Interviewer: The target is a PRC-barrel domain-containing protein from Streptomyces: MTAPRSDAPQRLTGLRVVDVHGTKVGTVQQVYRDDATNAPEWITVRTGLLGLKEPFVPLAGARRTGDELHVPHTRGTIRSAPRIDTTDHLDPSAETRLYDHYGIPRPGASGPG

The starting minibinder is: SSEAEAEREVERWAKKNLEPDQYEEGFRRVEAGEVNENEPEEDLSEEDRRDVRLYKKYKPYFAKVLRRLAAEYRRKRAAAEGEGGGQ

Modelled complex:
């Protein structure tokens, strides 16, 4: 997992994240990419009054409309996502917990050998 | 007093909305002015609007309360680490 470079951060970082019901959740803080495909897979969303809740949200099923990123999850689901104690990369066990939380199949699992 | 009431309301909010290990960072963000108080209310959930209103109402007390809660958490953690060898 590497930090975004020239294309992903300027397109996604700072977008308003909107839940499935049209309720604002927060703003995109970081984008996490899949090293195998180089595609953005996850974002963290800064939310809450003090910006201290930074849940991971999967980009699977997300739709961008202007300055908004619409995700197919409720705000409640997003705010209750498991806390991941990392700032530089997302390990496979954390990803598994996140996929389980959101109830989505994991595309191309990167299980280590 | 009205100060005591304000501190109780802020503390209630903090205990509901933050994990104990976040009190210190919450204090730092309030001191730095990193508070999401200026978002248009029409862009916020009802819960978020209540939080913004609470913050604006009791703004002078947030740093004080969060600092105290952070100190209490540190003392509780230190006691728990020492307890492993004390009983």
């Amino acid at each position: 997992m590497t930090a975004p470079r020239s294309d992903a951060p300027q397109r996604l970082t700072g977008l308003r994240v909107v839940d499935v019901h049209g309720t604002k959740v927060g703003t995109v803080q970081q984008v996490y990419r899949d090293d195998a495909t180089n595609a953005p897979e996850w974002i963290t969303v800064r939310t809450g009054l003090l910006g201290l809740k930074e849940p991971f949200v999967p980009l699977a099923g997300a739709r961008r409309t202007g300055d908004e990123l619409h995700v197919p999850h409720t705000r409640g689901t997003i705010r209750s996502a498991p806390r991941i104690d990392t700032t530089d990369h997302l390990d496979p066990s954390a990803e598994t917990r996140l996929y389980d939380h959101y109830g989505i199949p994991r595309p191309g699992a990167s299980g280590p050998g | 007093s009205s100060e005591a009431e304000a501190e109780r309301e802020v503390e209630r909010w903090a205990k509901k909305n933050l994990e104990p290990d976040q009190y210190e960072e919450g204090f730092r963000r309030v001191e730095a002015g990193e508070v999401n108080e200026n978002e248009p209310e029409e862009d916020l959930s009802e819960e978020d609007r209540r939080d913004v209103r609470l913050y604006k109402k009791y703004k002078p007390y947030f740093a004080k309360v969060l600092r105290r809660l952070a100190a209490e958490y540190r003392r509780k953690r230190a006691a728990a680490e020492g307890e492993g060898g004390g009983q």

Designer: All structures here, and all verdicts on binding, are computed rather than measured.

Interviewer: What does p.Tyr55Leu do in the binder's third helix?

Designer: It ranks about level with the starting design, which remains the parent sequence. Leucine rests against target Leu49 as tyrosine does, so the ring and hydroxyl seem dispensable, although a few contacts shift elsewhere.

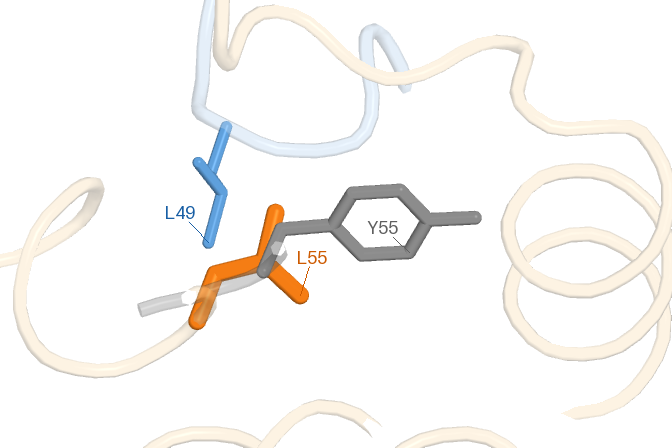
The p.Tyr55Leu change beside target Leu49, with the old side chain gray, the new one orange and the target blue. In every panel, a dashed line is a polar contact in that particular model; the text goes by what most predictions agree on, which may be fewer bonds.

Interviewer: And p.Asp48Asn, in the same helix?

Designer: The modelled interface deteriorates. Aspartate forms salt bridges with target Arg75 and Arg79, whereas asparagine manages only a hydrogen bond to Arg75. The side chains are similar in shape, so the missing negative charge is the likely cause.

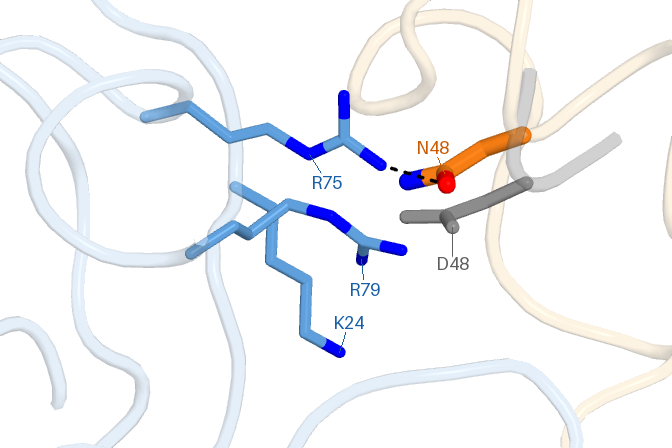
The p.Asp48Asn change with target Lys24, Arg75 and Arg79.

Interviewer: What about p.Gly26Trp, in the second helix?

Designer: It ranks far lower. Glycine just grazes target Leu50 and Leu52, and with tryptophan the binder cannot be placed reliably. Having no side chain may be what lets this spot approach the leucines.

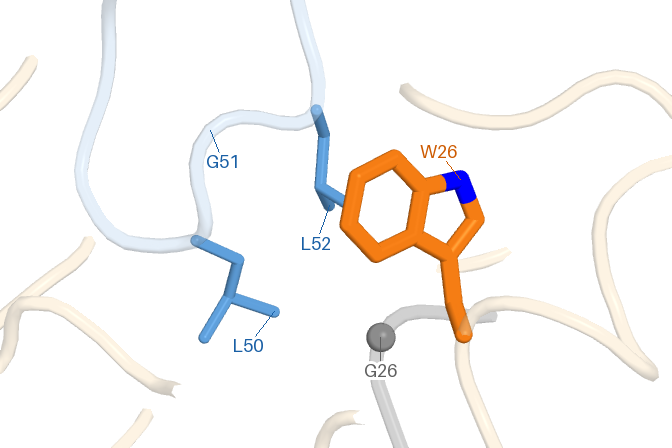
The p.Gly26Trp change with target Leu50, Gly51 and Leu52.

Interviewer: How does p.Asp48Tyr fare?

Designer: This mutant underperforms in silico. No trustworthy arrangement of the complex emerges, so its contacts are unknown. A neutral ring cannot replace the salt bridges to target Arg75 and Arg79, which again suggests that charge matters here.

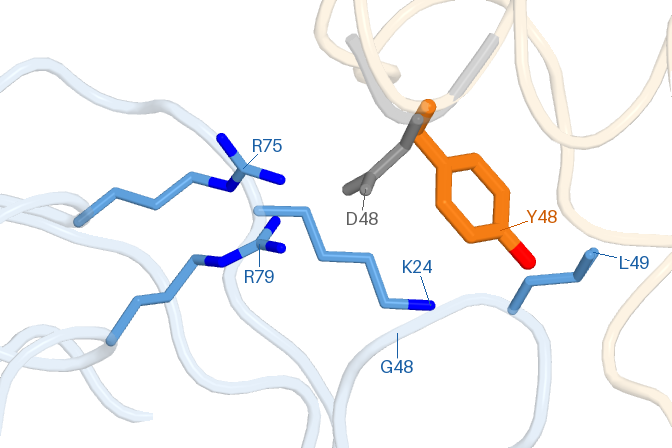
The p.Asp48Tyr mutant laid onto the parent's pose, near target Leu49, Arg75 and Arg79.

Interviewer: What happens with p.Trp13Thr/p.Val35Tyr/p.Asp43Trp/p.Ser45Tyr?

Designer: The set is disfavored by the calculation. Binder Trp13, in the first helix, and Val35, in a loop, both press against target Leu49 and Leu50, while their replacements each only brush one leucine. Further along that loop, Trp43 trades a salt bridge with target Arg16 for packing against target Lys24 and Gly26. Binder Tyr45 lies against target Thr23 and Arg75 without serine's hydrogen bond. Thinner hydrophobic contact and lost charge pairing could both contribute, but no single change can be blamed.

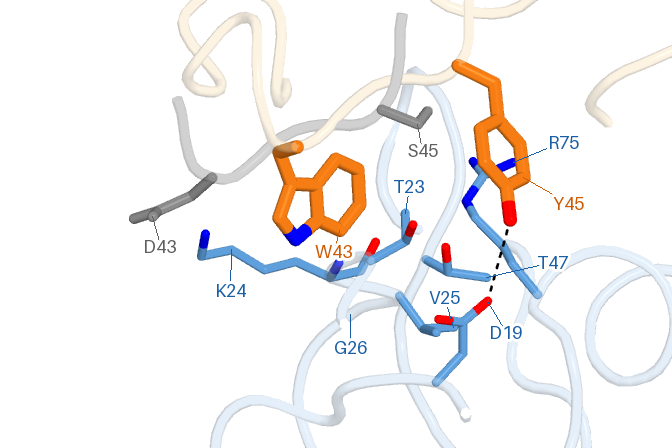
The p.Asp43Trp/p.Ser45Tyr changes with target Thr23, Lys24, Gly26 and Arg75.

Interviewer: And p.Leu66Lys, in the third helix?

Designer: The modelled interface deteriorates sharply. Leucine makes only glancing contact with target Leu50, yet the lysine mutant has no dependable placement. Perhaps leucine supports the binder's own hydrophobic packing, where a charge would be costly.

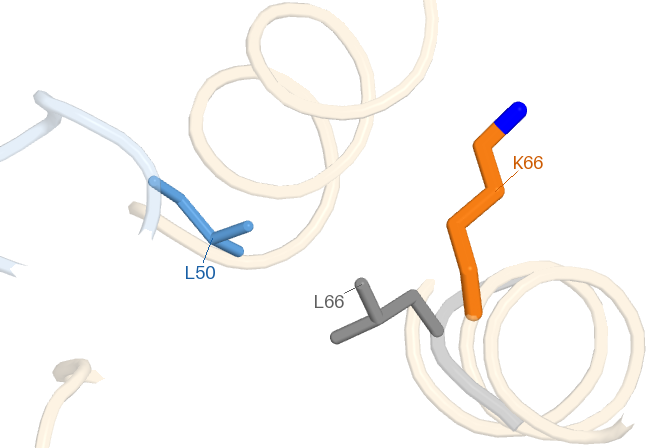
The p.Leu66Lys mutant laid onto the parent's pose, beside target Leu50.

Interviewer: What comes of p.Glu25Gln, in the second helix?

Designer: The ranking hardly moves, and the parent sequence stays. Both side chains lean on target Leu52, probably through the carbon stem they share. Binder Arg29 loses its hydrogen bond to the backbone of target Gly51 at no evident cost.

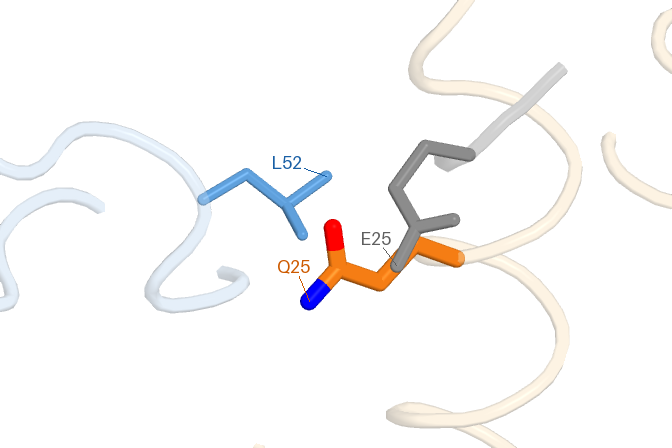
The p.Glu25Gln change beside target Leu52.

Interviewer: What about p.Ser45Ala, in the loop before the third helix?

Designer: It outperforms the parent sequence in silico and is carried forward. Alanine still sits against target Arg75 but gives up serine's hydrogen bond to it. Elsewhere, binder Glu39 gains packing with target Lys24, and binder Arg29 loses its bond to target Gly51. These contacts do not clearly explain the gain, though an exposed hydrogen bond competes with water and may be worth little.

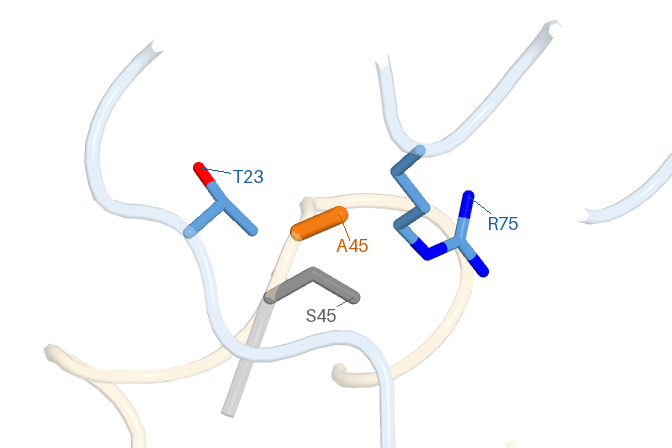
The p.Ser45Ala change with target Thr23 and Arg75.

Interviewer: On that background, what does p.Gly26Val do?

Designer: It is strongly disfavored by the calculation. Glycine's light contact with target Leu50 and Leu52 gives way to an uncertain placement. Apparently even a modest branched side chain is too much for this space.

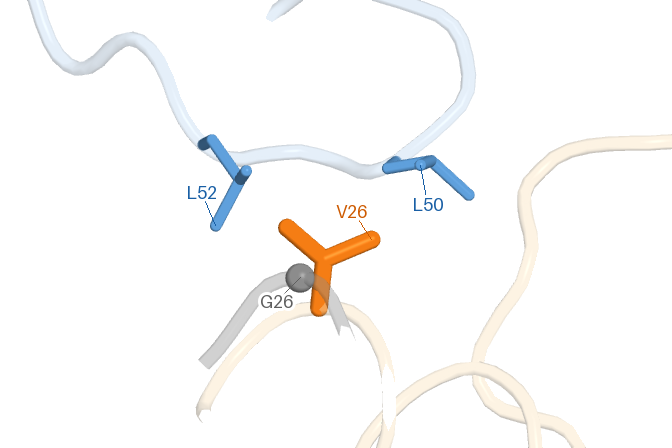
The p.Gly26Val change with target Leu50 and Leu52.

Interviewer: And p.Gln22Glu, in the second helix?

Designer: The modelled interface improves, and this mutant becomes the parent sequence. Glutamine lies against target Leu52 and hydrogen-bonds to its backbone. Glutamate instead settles against target Lys53 and forms a salt bridge with it. A negative charge in nearly the same shape plausibly suits this basic neighbor of the leucines.

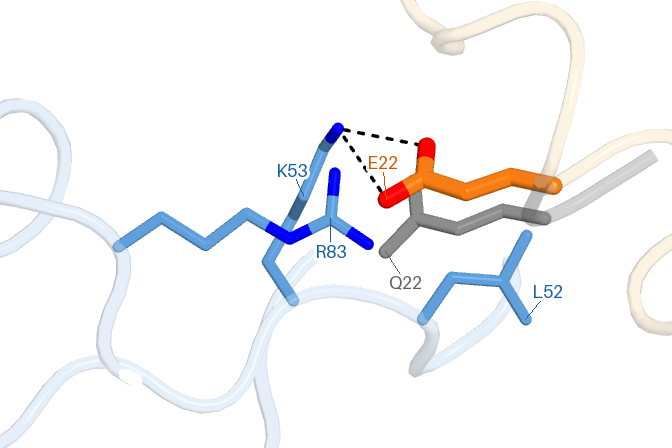
The p.Gln22Glu change with target Leu52, Lys53 and Arg83.

Interviewer: How does p.Glu25Lys/p.Glu37Asp/p.Pro40Leu/p.Pro60Ala fare?

Designer: It ranks higher, so all four changes join the parent sequence. Binder Lys25 keeps the packing with target Leu52 despite the reversed charge. Loop positions 37 and 40, and position 60 in the third helix, make no lasting target contact before or after.

The loop's pairings do rearrange: binder Glu39 loses salt bridges with target Arg16 and Lys24, while binder Glu41 bridges to that arginine and lies against that lysine. Binder Arg29 also regains its bond to target Gly51. Removing prolines might relax the loop or steady the helix, but no change is tested alone.

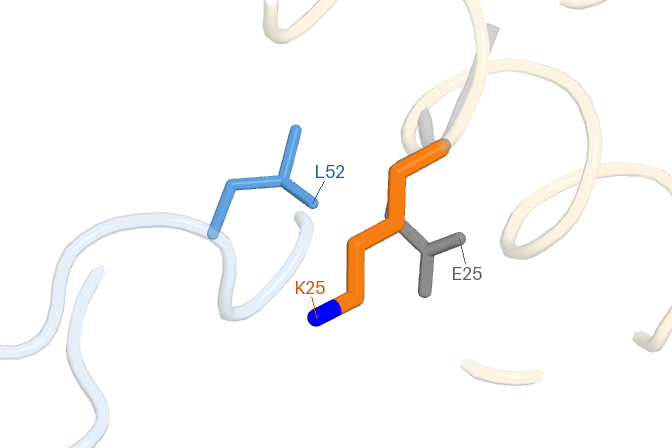
The p.Glu25Lys change beside target Leu52.

Interviewer: What happens with p.Asp37Glu/p.Leu40Lys/p.Val52Ile/p.Ala79Glu?

Designer: This mutant underperforms badly in silico. In the binder's third helix, Ile52 loses valine's faint contact with target Leu49. Binder Glu37 now just reaches target Arg75, and positions 40 and 79 still have no persistent target partner. The binder shifts as a whole, and its Lys25, Arg29 and Glu41 lose interactions with target Leu52, Gly51 and Arg16, respectively. That shift may explain the drop, but which change causes it is unresolved.

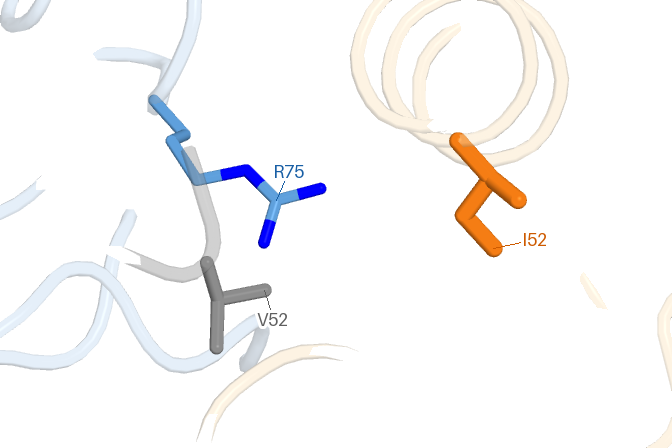
The p.Val52Ile change with target Arg75, the old binder laid onto the new pose.

Interviewer: And p.Trp13Leu/p.Leu18Val/p.Arg29Val/p.Leu66Ile?

Designer: It ranks far below the parent sequence. Binder Arg29, in the second helix, hydrogen-bonds to the backbone of target Leu50 and Gly51 and lies along Leu52. Valine's side chain cannot make those bonds and only skims the leucines. Binder Leu13 holds target Leu49 but loses Leu50, binder Val18 in the first loop adds Leu50 to its Leu52 contact, and binder Ile66 stays at the fringe of Leu50.

Target Lys53 also switches its salt bridge from binder Glu22 to Glu19. Losing the arginine and the broad tryptophan ring is a plausible cause, though the effects cannot be separated.

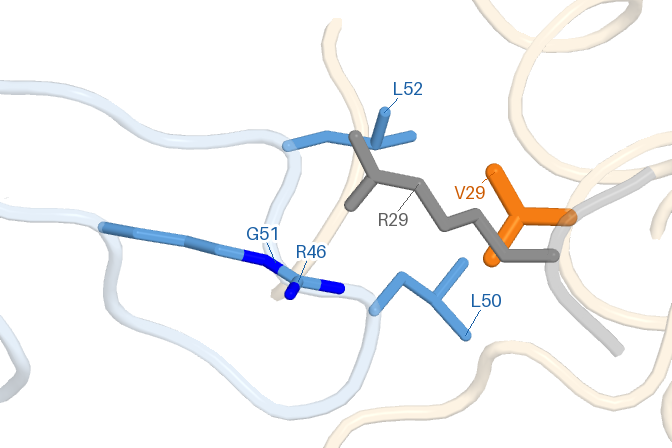
The p.Arg29Val change with target Arg46, Leu50, Gly51 and Leu52.

Interviewer: What does p.Leu66Tyr do?

Designer: The calculation disfavors it heavily. Tyrosine makes fuller contact with target Leu50 than leucine does, but binder Glu22 stops packing against target Lys53, and binder Glu42 loses a backbone hydrogen bond to target Arg16. Taken with the lysine result, this suggests a site that tolerates longer, more polar side chains poorly.

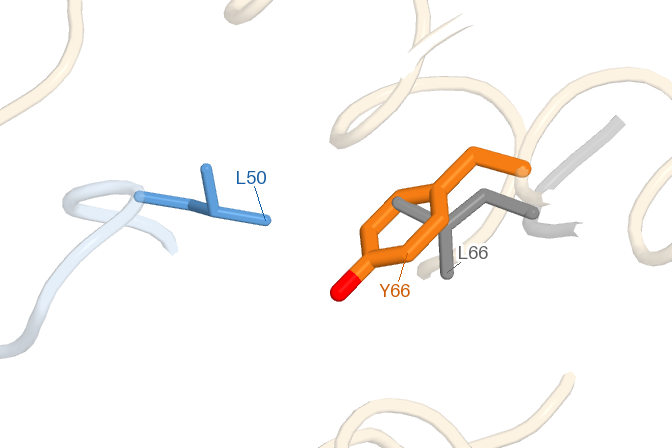
The p.Leu66Tyr change beside target Leu50.

Interviewer: What about p.Gly26Trp on the current parent sequence?

Designer: Again the modelled interface deteriorates severely. Glycine sits just within reach of target Leu50 and Leu52, and tryptophan leaves no credible docked arrangement. The intervening changes do not appear to create room.

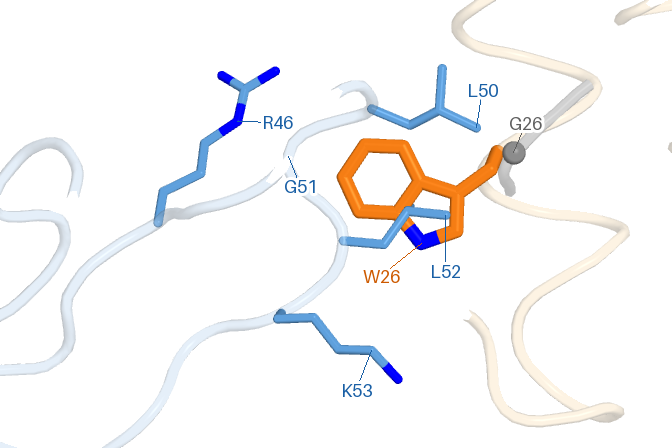
The p.Gly26Trp mutant laid onto the parent's pose, near target Leu50, Gly51 and Leu52.

Interviewer: And p.Phe62Trp, in the third helix?

Designer: It performs about equally in silico and is not kept. Either ring rests on target Leu49. Binder Asp51 gains packing with that leucine, and binder Arg29 with target Leu50 and Gly51, but hydrogen bonds to target Gly51 and Arg16 disappear. The gains and losses may cancel.

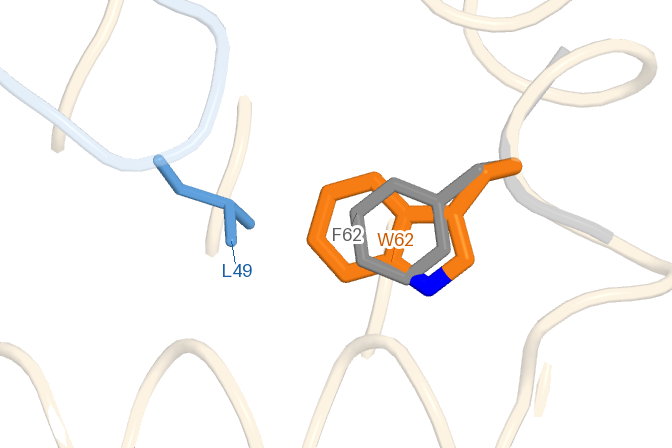
The p.Phe62Trp change beside target Leu49.

Interviewer: Which design comes out best overall?

Designer: The one carrying p.Gln22Glu/p.Glu25Lys/p.Glu37Asp/p.Pro40Leu/p.Ser45Ala/p.Pro60Ala. It ranks far higher than the start, and its interface is predicted with confidence.

Its sequence is: SSEAEAEREVERWAKKNLEPDEYEKGFRRVEAGEVNDNELEEDLAEEDRRDVRLYKKYKAYFAKVLRRLAAEYRRKRAAAEGEGGGQ

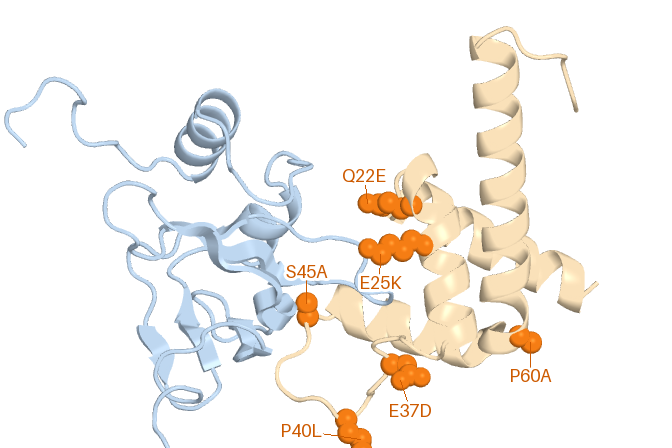
The final complex, with the target pale blue, the binder pale orange and side chains that differ from the start as orange spheres.

Interviewer: What does this target want from a binder?

Designer: The predictions favor a close hydrophobic fit around the target loop bearing Leu49, Leu50 and Leu52. Binder Trp13, Leu18, Val30, Val35, Tyr55 and Phe62 supply it, while binder Arg29 and Asn36 hydrogen-bond to that loop's backbone. There is some latitude: position 55 accepts leucine, 62 accepts tryptophan, and 25 keeps its packing with long side chains of differing charge.

Around that patch, they favor acidic side chains facing the target's basic ones. Binder Asp21 and Glu22 pair with target Arg83, and Glu22 also with target Lys53. Binder Glu41 and Asp43 engage target Arg16 and Lys24, and binder Glu47 and Asp48 pair with target Arg75. Beside that arginine, alanine is preferred to serine at binder position 45.

The predictions argue against neutralizing binder Asp48, adding bulk at Gly26, or replacing Leu66 with lysine or tyrosine. The latter two positions scarcely contact the target, yet those changes sharply reduce predicted binding, so light contact should not be mistaken for spare room.